# A minibinder against a DUF2170 family protein

The binder covers a mostly helical surface of a DUF2170 family protein from Enterobacterales, where hydrophobic side chains lie beside an acidic stretch. All structures and binding effects here come from computation, not experiment.

Target sequence: MAWTVETLSAALLQSATLDVNIQREADALILTLDDYGDLQLNVLLTSRQIIIETYICPLNEIKHQDAFNAFLLRNQKLLPLSSVGISPVGGEEYYVAFGALSLNSSIDDILLEITTLAENALDLAELTDDVTQ

Starting 82-residue binder: DKTEEELRREFENRFKPYLKKYPFSYLGIDFIFQSIPSPRIREEVYQFILAQFKDLESDQREVLEAAKDGDFEAAIEVIVNR

Each variant is compared with its parent, the best design so far. Residues belong to the binder unless marked as the target's.

## Q34K

Q: If Q34K were made, would binding suffer?

A: Yes, predicted binding would suffer greatly. Q34, in helix 2, rests against target F71 and hydrogen-bonds to target N75. The variant has no reliable pose, but lysine may be a poor replacement for that neutral amide.

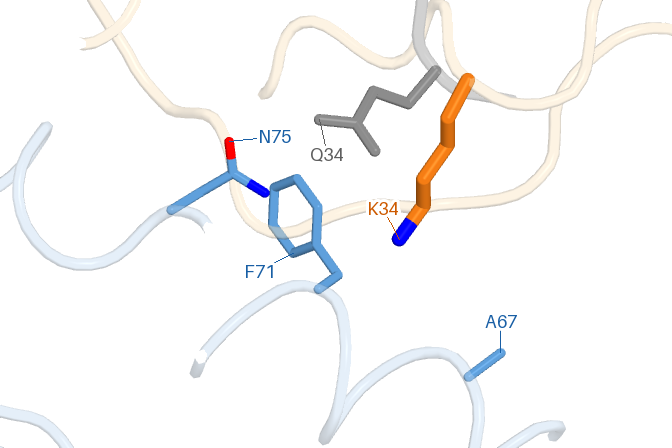
Q34K laid onto the parent's pose, with the old side chain gray, the new one orange and target A67, F71 and N75 blue. Here and below, any dashes link polar atoms that lie close in one sampled model; the discussion ignores those that don't recur across predictions.

## Y22R

Q: Is Y22R a gain, a loss or neutral for binding?

A: A large predicted loss. Loop residue Y22 lies against target E126 and D130, hydrogen-bonding to the latter. Arginine might seem suited to these acids, yet no dependable complex emerges, suggesting that charge cannot replace the ring's fit.

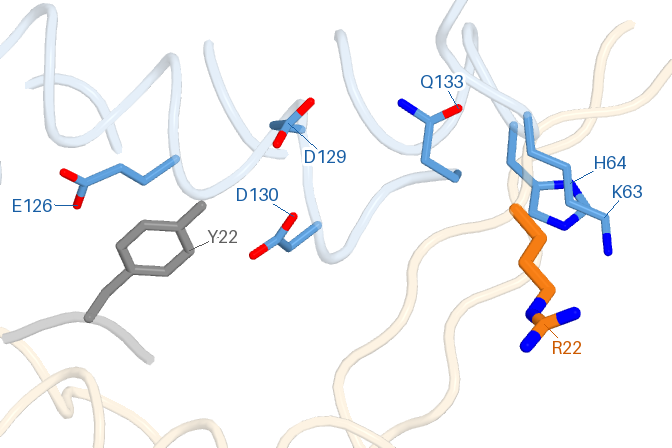
Y22R overlaid on the parent's pose, near target E126, D129 and D130.

## Y18M

Q: I'm considering ordering Y18M. Does it bind better or worse than the parent?

A: Far worse, by prediction. Y18, in helix 1, covers target L127, D130 and V131, whereas methionine reaches only D130. R14 and F15 also lose target V131, so the ring may steady its neighbours.

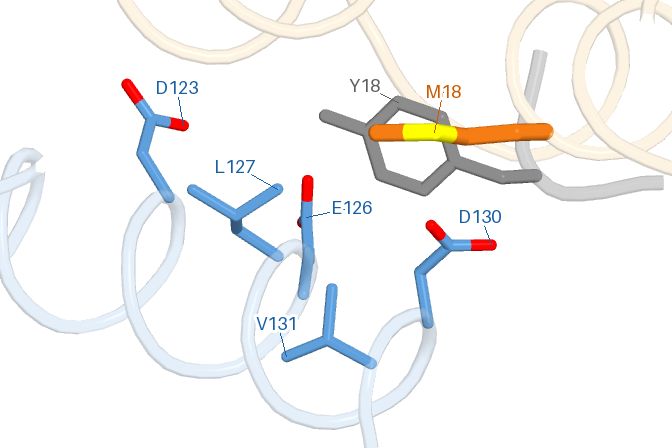
Y18M beside target L127, D130 and V131.

## P23D+R82H

Q: May I ask whether P23D+R82H weakens the binder's hold?

A: Yes, the predicted hold is much reduced. In the parent, these loop residues only graze the target, at E126 and P80 respectively. The variant cannot be placed reliably, and neither substitution can be blamed individually.

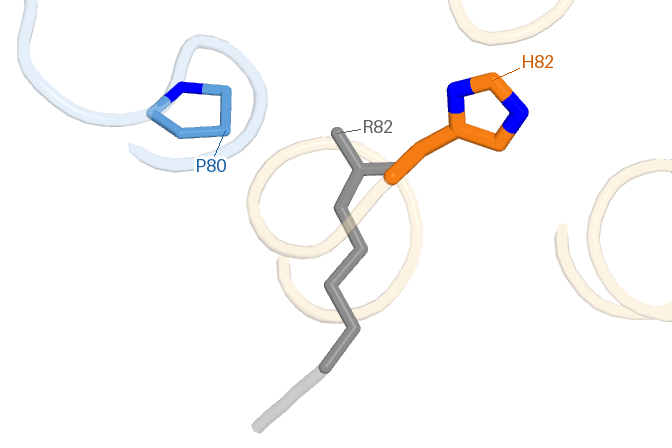
R82H superimposed on the parent's pose, near target P80.

## F31I

Q: So if I introduce F31I, does binding go down?

A: Yes, predicted binding drops sharply. F31, in helix 2, nestles among target F68, F71, L127 and V131. The variant's pose is uncertain; the smaller, branched isoleucine probably underfills this hydrophobic patch.

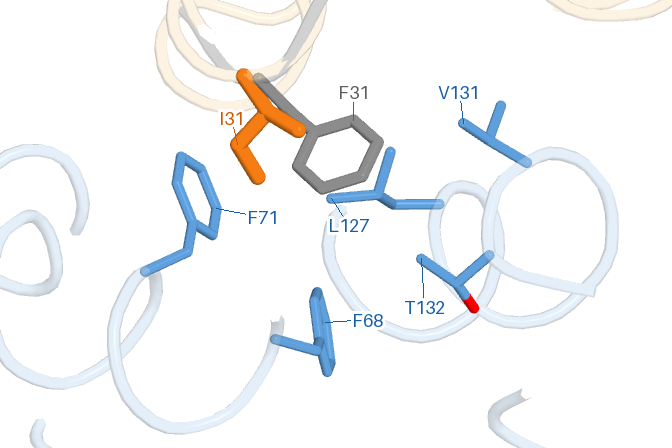
F31I on the parent's pose, among target F68, F71, L127 and V131.

## F31L

Q: Is F31L affinity-enhancing, affinity-reducing or affinity-neutral?

A: Strongly affinity-reducing, as computed. Leucine also yields no trustworthy pose. Since both aliphatic replacements fare badly, the patch around target F68 and F71 seems to need a broad aromatic ring.

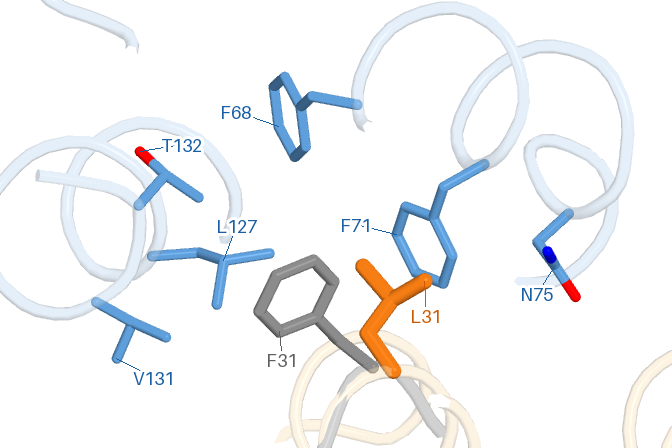
F31L on the parent's pose, near target F68, F71 and L127.

## F15I

Q: Would binding suffer with F15I?

A: Yes, it is predicted to suffer badly. F15, in helix 1, leans on target V131, and the variant has no convincing docked arrangement. The ring may also support the binder's own fold.

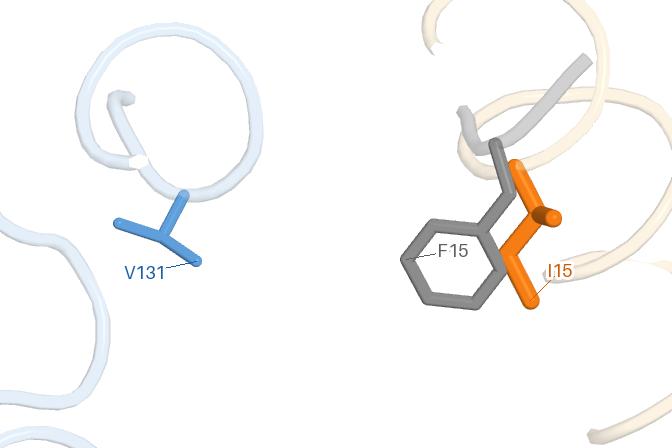
F15I beside target V131.

## D30M+I79M

Q: How would you label D30M+I79M: gain, loss or neutral?

A: A predicted gain, making this the new parent. Position 30 in helix 2 and position 79 in helix 5 both keep touching target L78, though 79 loses target P80. K21 and Y22 gain bonds to target D129. Replacing a charge beside leucine with a hydrophobic chain plausibly helps, but neither substitution is tested alone.

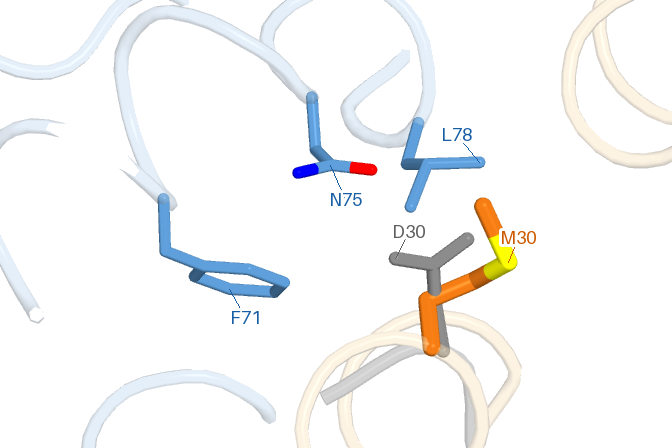
D30M near target F71, N75 and L78.

## I76F

Q: Before I order I76F, does it bind better or worse than the parent?

A: Worse; predicted binding drops. I76, in helix 5, touches target K77. Phenylalanine also reaches target L78, but V80 loses target K77, suggesting that the added bulk crowds out a neighbour.

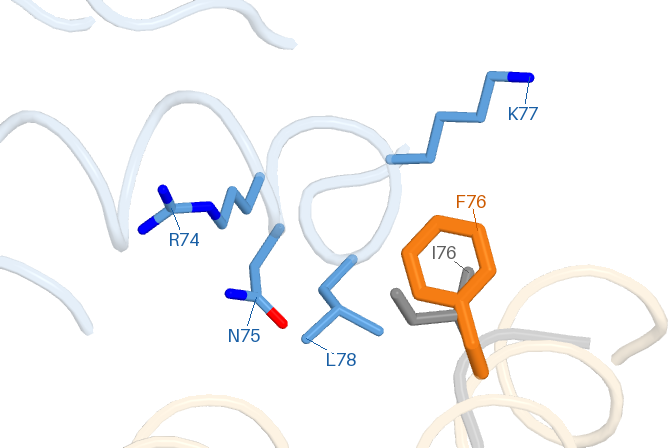
I76F beside target K77 and L78.

## R14E

Q: Does R14E loosen the hold, if you don't mind my asking?

A: No, the modelled hold is about the same, and the parent stays. R14, in helix 1, hydrogen-bonds to the backbone of target V131. Glutamate instead forms a salt bridge with target K63, perhaps an even trade.

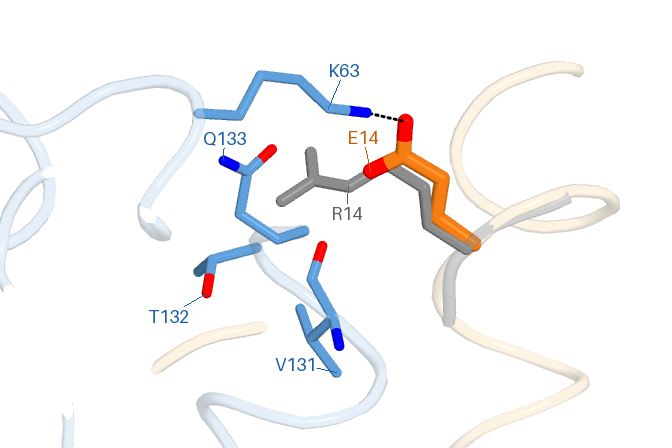
R14E near target K63 and V131.

## Q34H

Q: So does binding fall if I put in Q34H?

A: No, it is predicted to hold roughly steady, and Q34 is kept. Histidine stays against target F71 but loses the hydrogen bond to target N75. M30 gains contact with target F71, which may compensate.

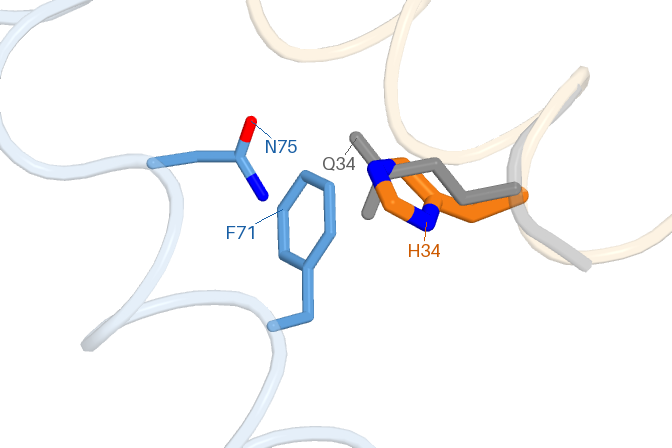
Q34H beside target F71 and N75.

## Y18R

Q: How would you categorise the effect of Y18R on affinity?

A: Affinity-reducing, by prediction. In this parent, Y18 touches target E126, L127 and D130. Arginine keeps only the last, and S25 loses its hydrogen bond to target D123. A complementary charge apparently cannot repay the lost packing.

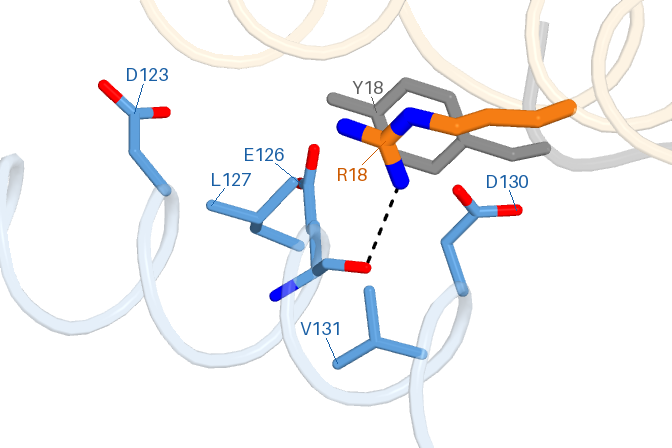
Y18R near target E126, L127 and D130.

## Y18G

Q: If Y18G were made, would binding suffer?

A: Yes, severely, according to the prediction. Without a side chain, glycine merely brushes target D130 and gives up the ring's packing against target E126 and L127. The bond from S25 to target D123 disappears too.

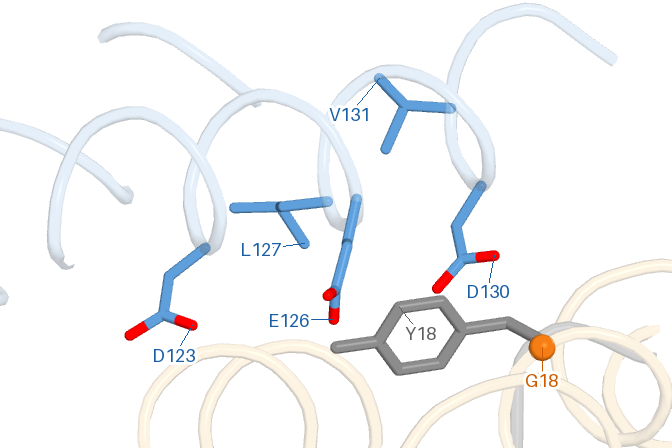
Y18G near target D123, L127 and D130.

## Y22L

Q: Does Y22L count as a gain, a loss or neutral?

A: A predicted loss. Leucine still meets target E126 but has no hydroxyl to bond with target D129, and K21 shifts its salt bridge from target D129 to E126. Packing alone seems insufficient here.

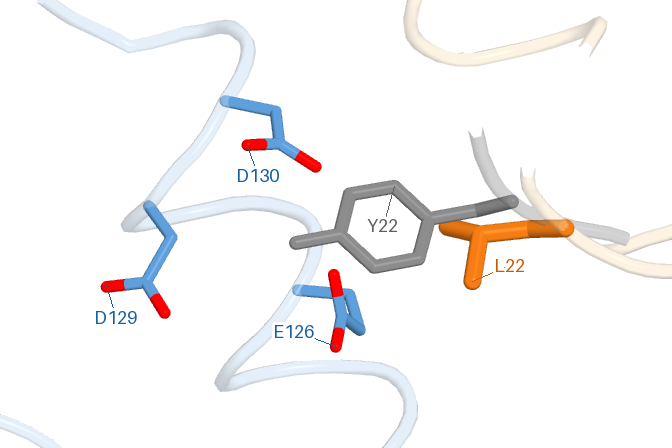
Y22L beside target E126, D129 and D130.

## R14K

Q: If I order R14K, should I expect better or worse binding?

A: Better; predicted binding improves, and this becomes the parent. Lysine lies against target V131 in place of arginine's hydrogen bond to that backbone, while K21 and Y22 switch from target D129 to D130. The slimmer side chain may seat this edge better.

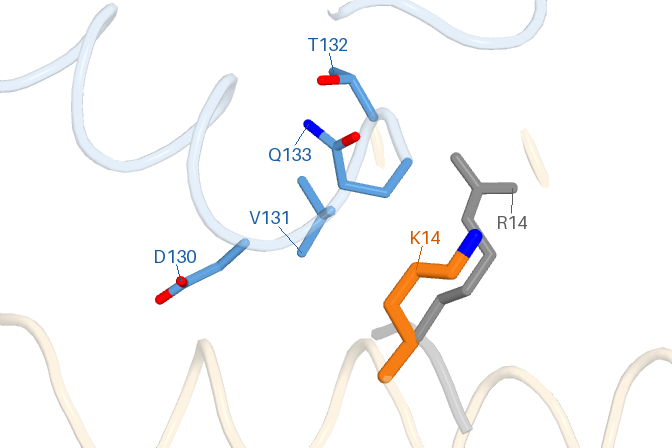
R14K near target D130, V131 and Q133.

## Y18F

Q: Might I ask whether Y18F reduces the hold?

A: Yes, the computed hold is reduced. Phenylalanine retains target E126 but loses target L127, D130 and V131, and S25 and L27 part from target D123. The hydroxyl may help position the ring, although it shows no hydrogen bond to the target.

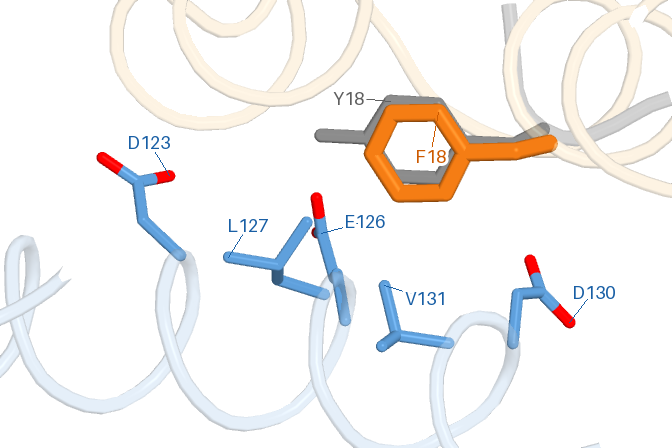
Y18F beside target E126, L127, D130 and V131.

## M79V

Q: So with M79V, does binding go down?

A: No, predicted binding goes up, and the substitution is carried forward. Both side chains touch target L78, so the contacts do not explain the difference. Compact valine may simply have less flexibility to lose on binding.

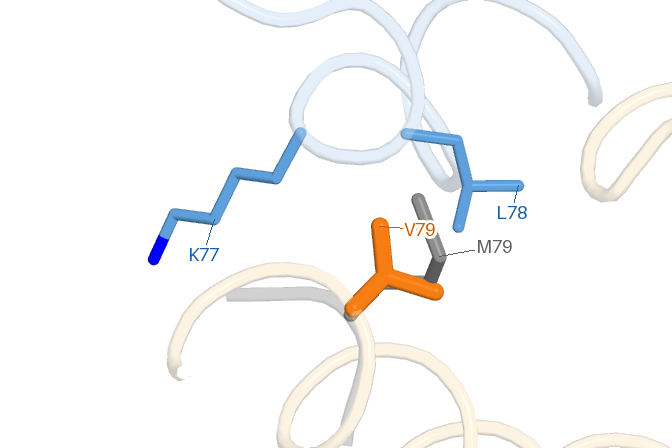
M79V beside target K77 and L78.

## R9E

Q: Does R9E enhance affinity, reduce it or leave it unchanged?

A: It is predicted to be roughly affinity-neutral, so the parent stays. Neither side chain at this helix 1 position makes lasting contact with the target, which probably explains the tolerance. Y18 gains contact with target D130 without evident benefit.

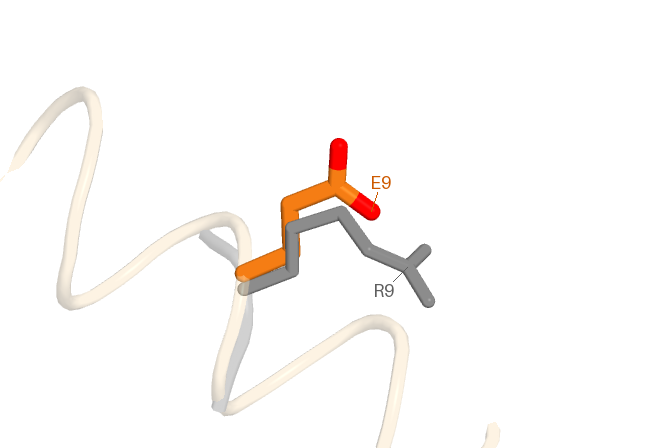
R9E, with no target residue close enough to draw.

## The best design and what the target wants

The best design has this sequence: DKTEEELRREFENKFKPYLKKYPFSYLGIMFIFQSIPSPRIREEVYQFILAQFKDLESDQREVLEAAKDGDFEAAIEVVVNR

It carries R14K+D30M+I79V relative to the start and is predicted to bind far better, with a confidently modelled interface.

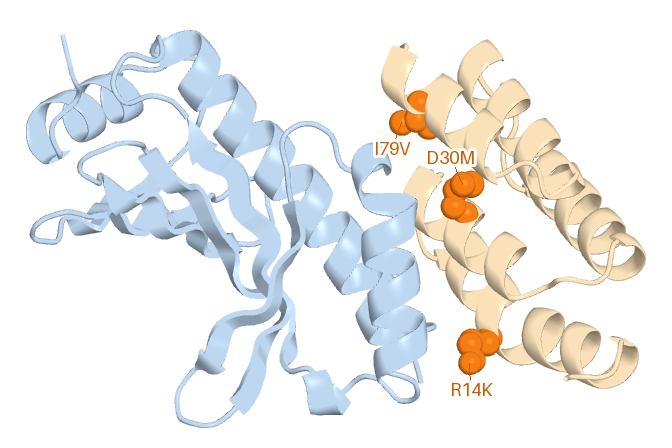
The final complex, with the target pale blue, the binder pale orange and side chains that differ from the start as orange spheres.

At the hydrophobic centre, the predictions favor phenylalanine at 31 against target F68, F71, L127 and V131, and at 15 against target V131. L27, never varied, sits among target F71, L78, L124 and L127. Around target L78, they favor non-aromatic hydrophobic side chains: M30, I76 and V79.

Along the acidic edge, they favor tyrosine at both 18 and 22, accompanied by bonds from K21 to target D130 and from S25 to target D123. Lysine is preferred at 14, where it touches target V131 and, in the final model, hydrogen-bonds to the backbone of target Q133. Position 34 accepts glutamine or histidine against target F71.

The predictions argue against aliphatic replacements at 15 or 31, replacing either interface tyrosine, lysine at 34, phenylalanine at 76, and the pair P23D+R82H. At 18 and 22, keeping the tyrosine's fit appears more valuable than offering the target's acids a positive charge.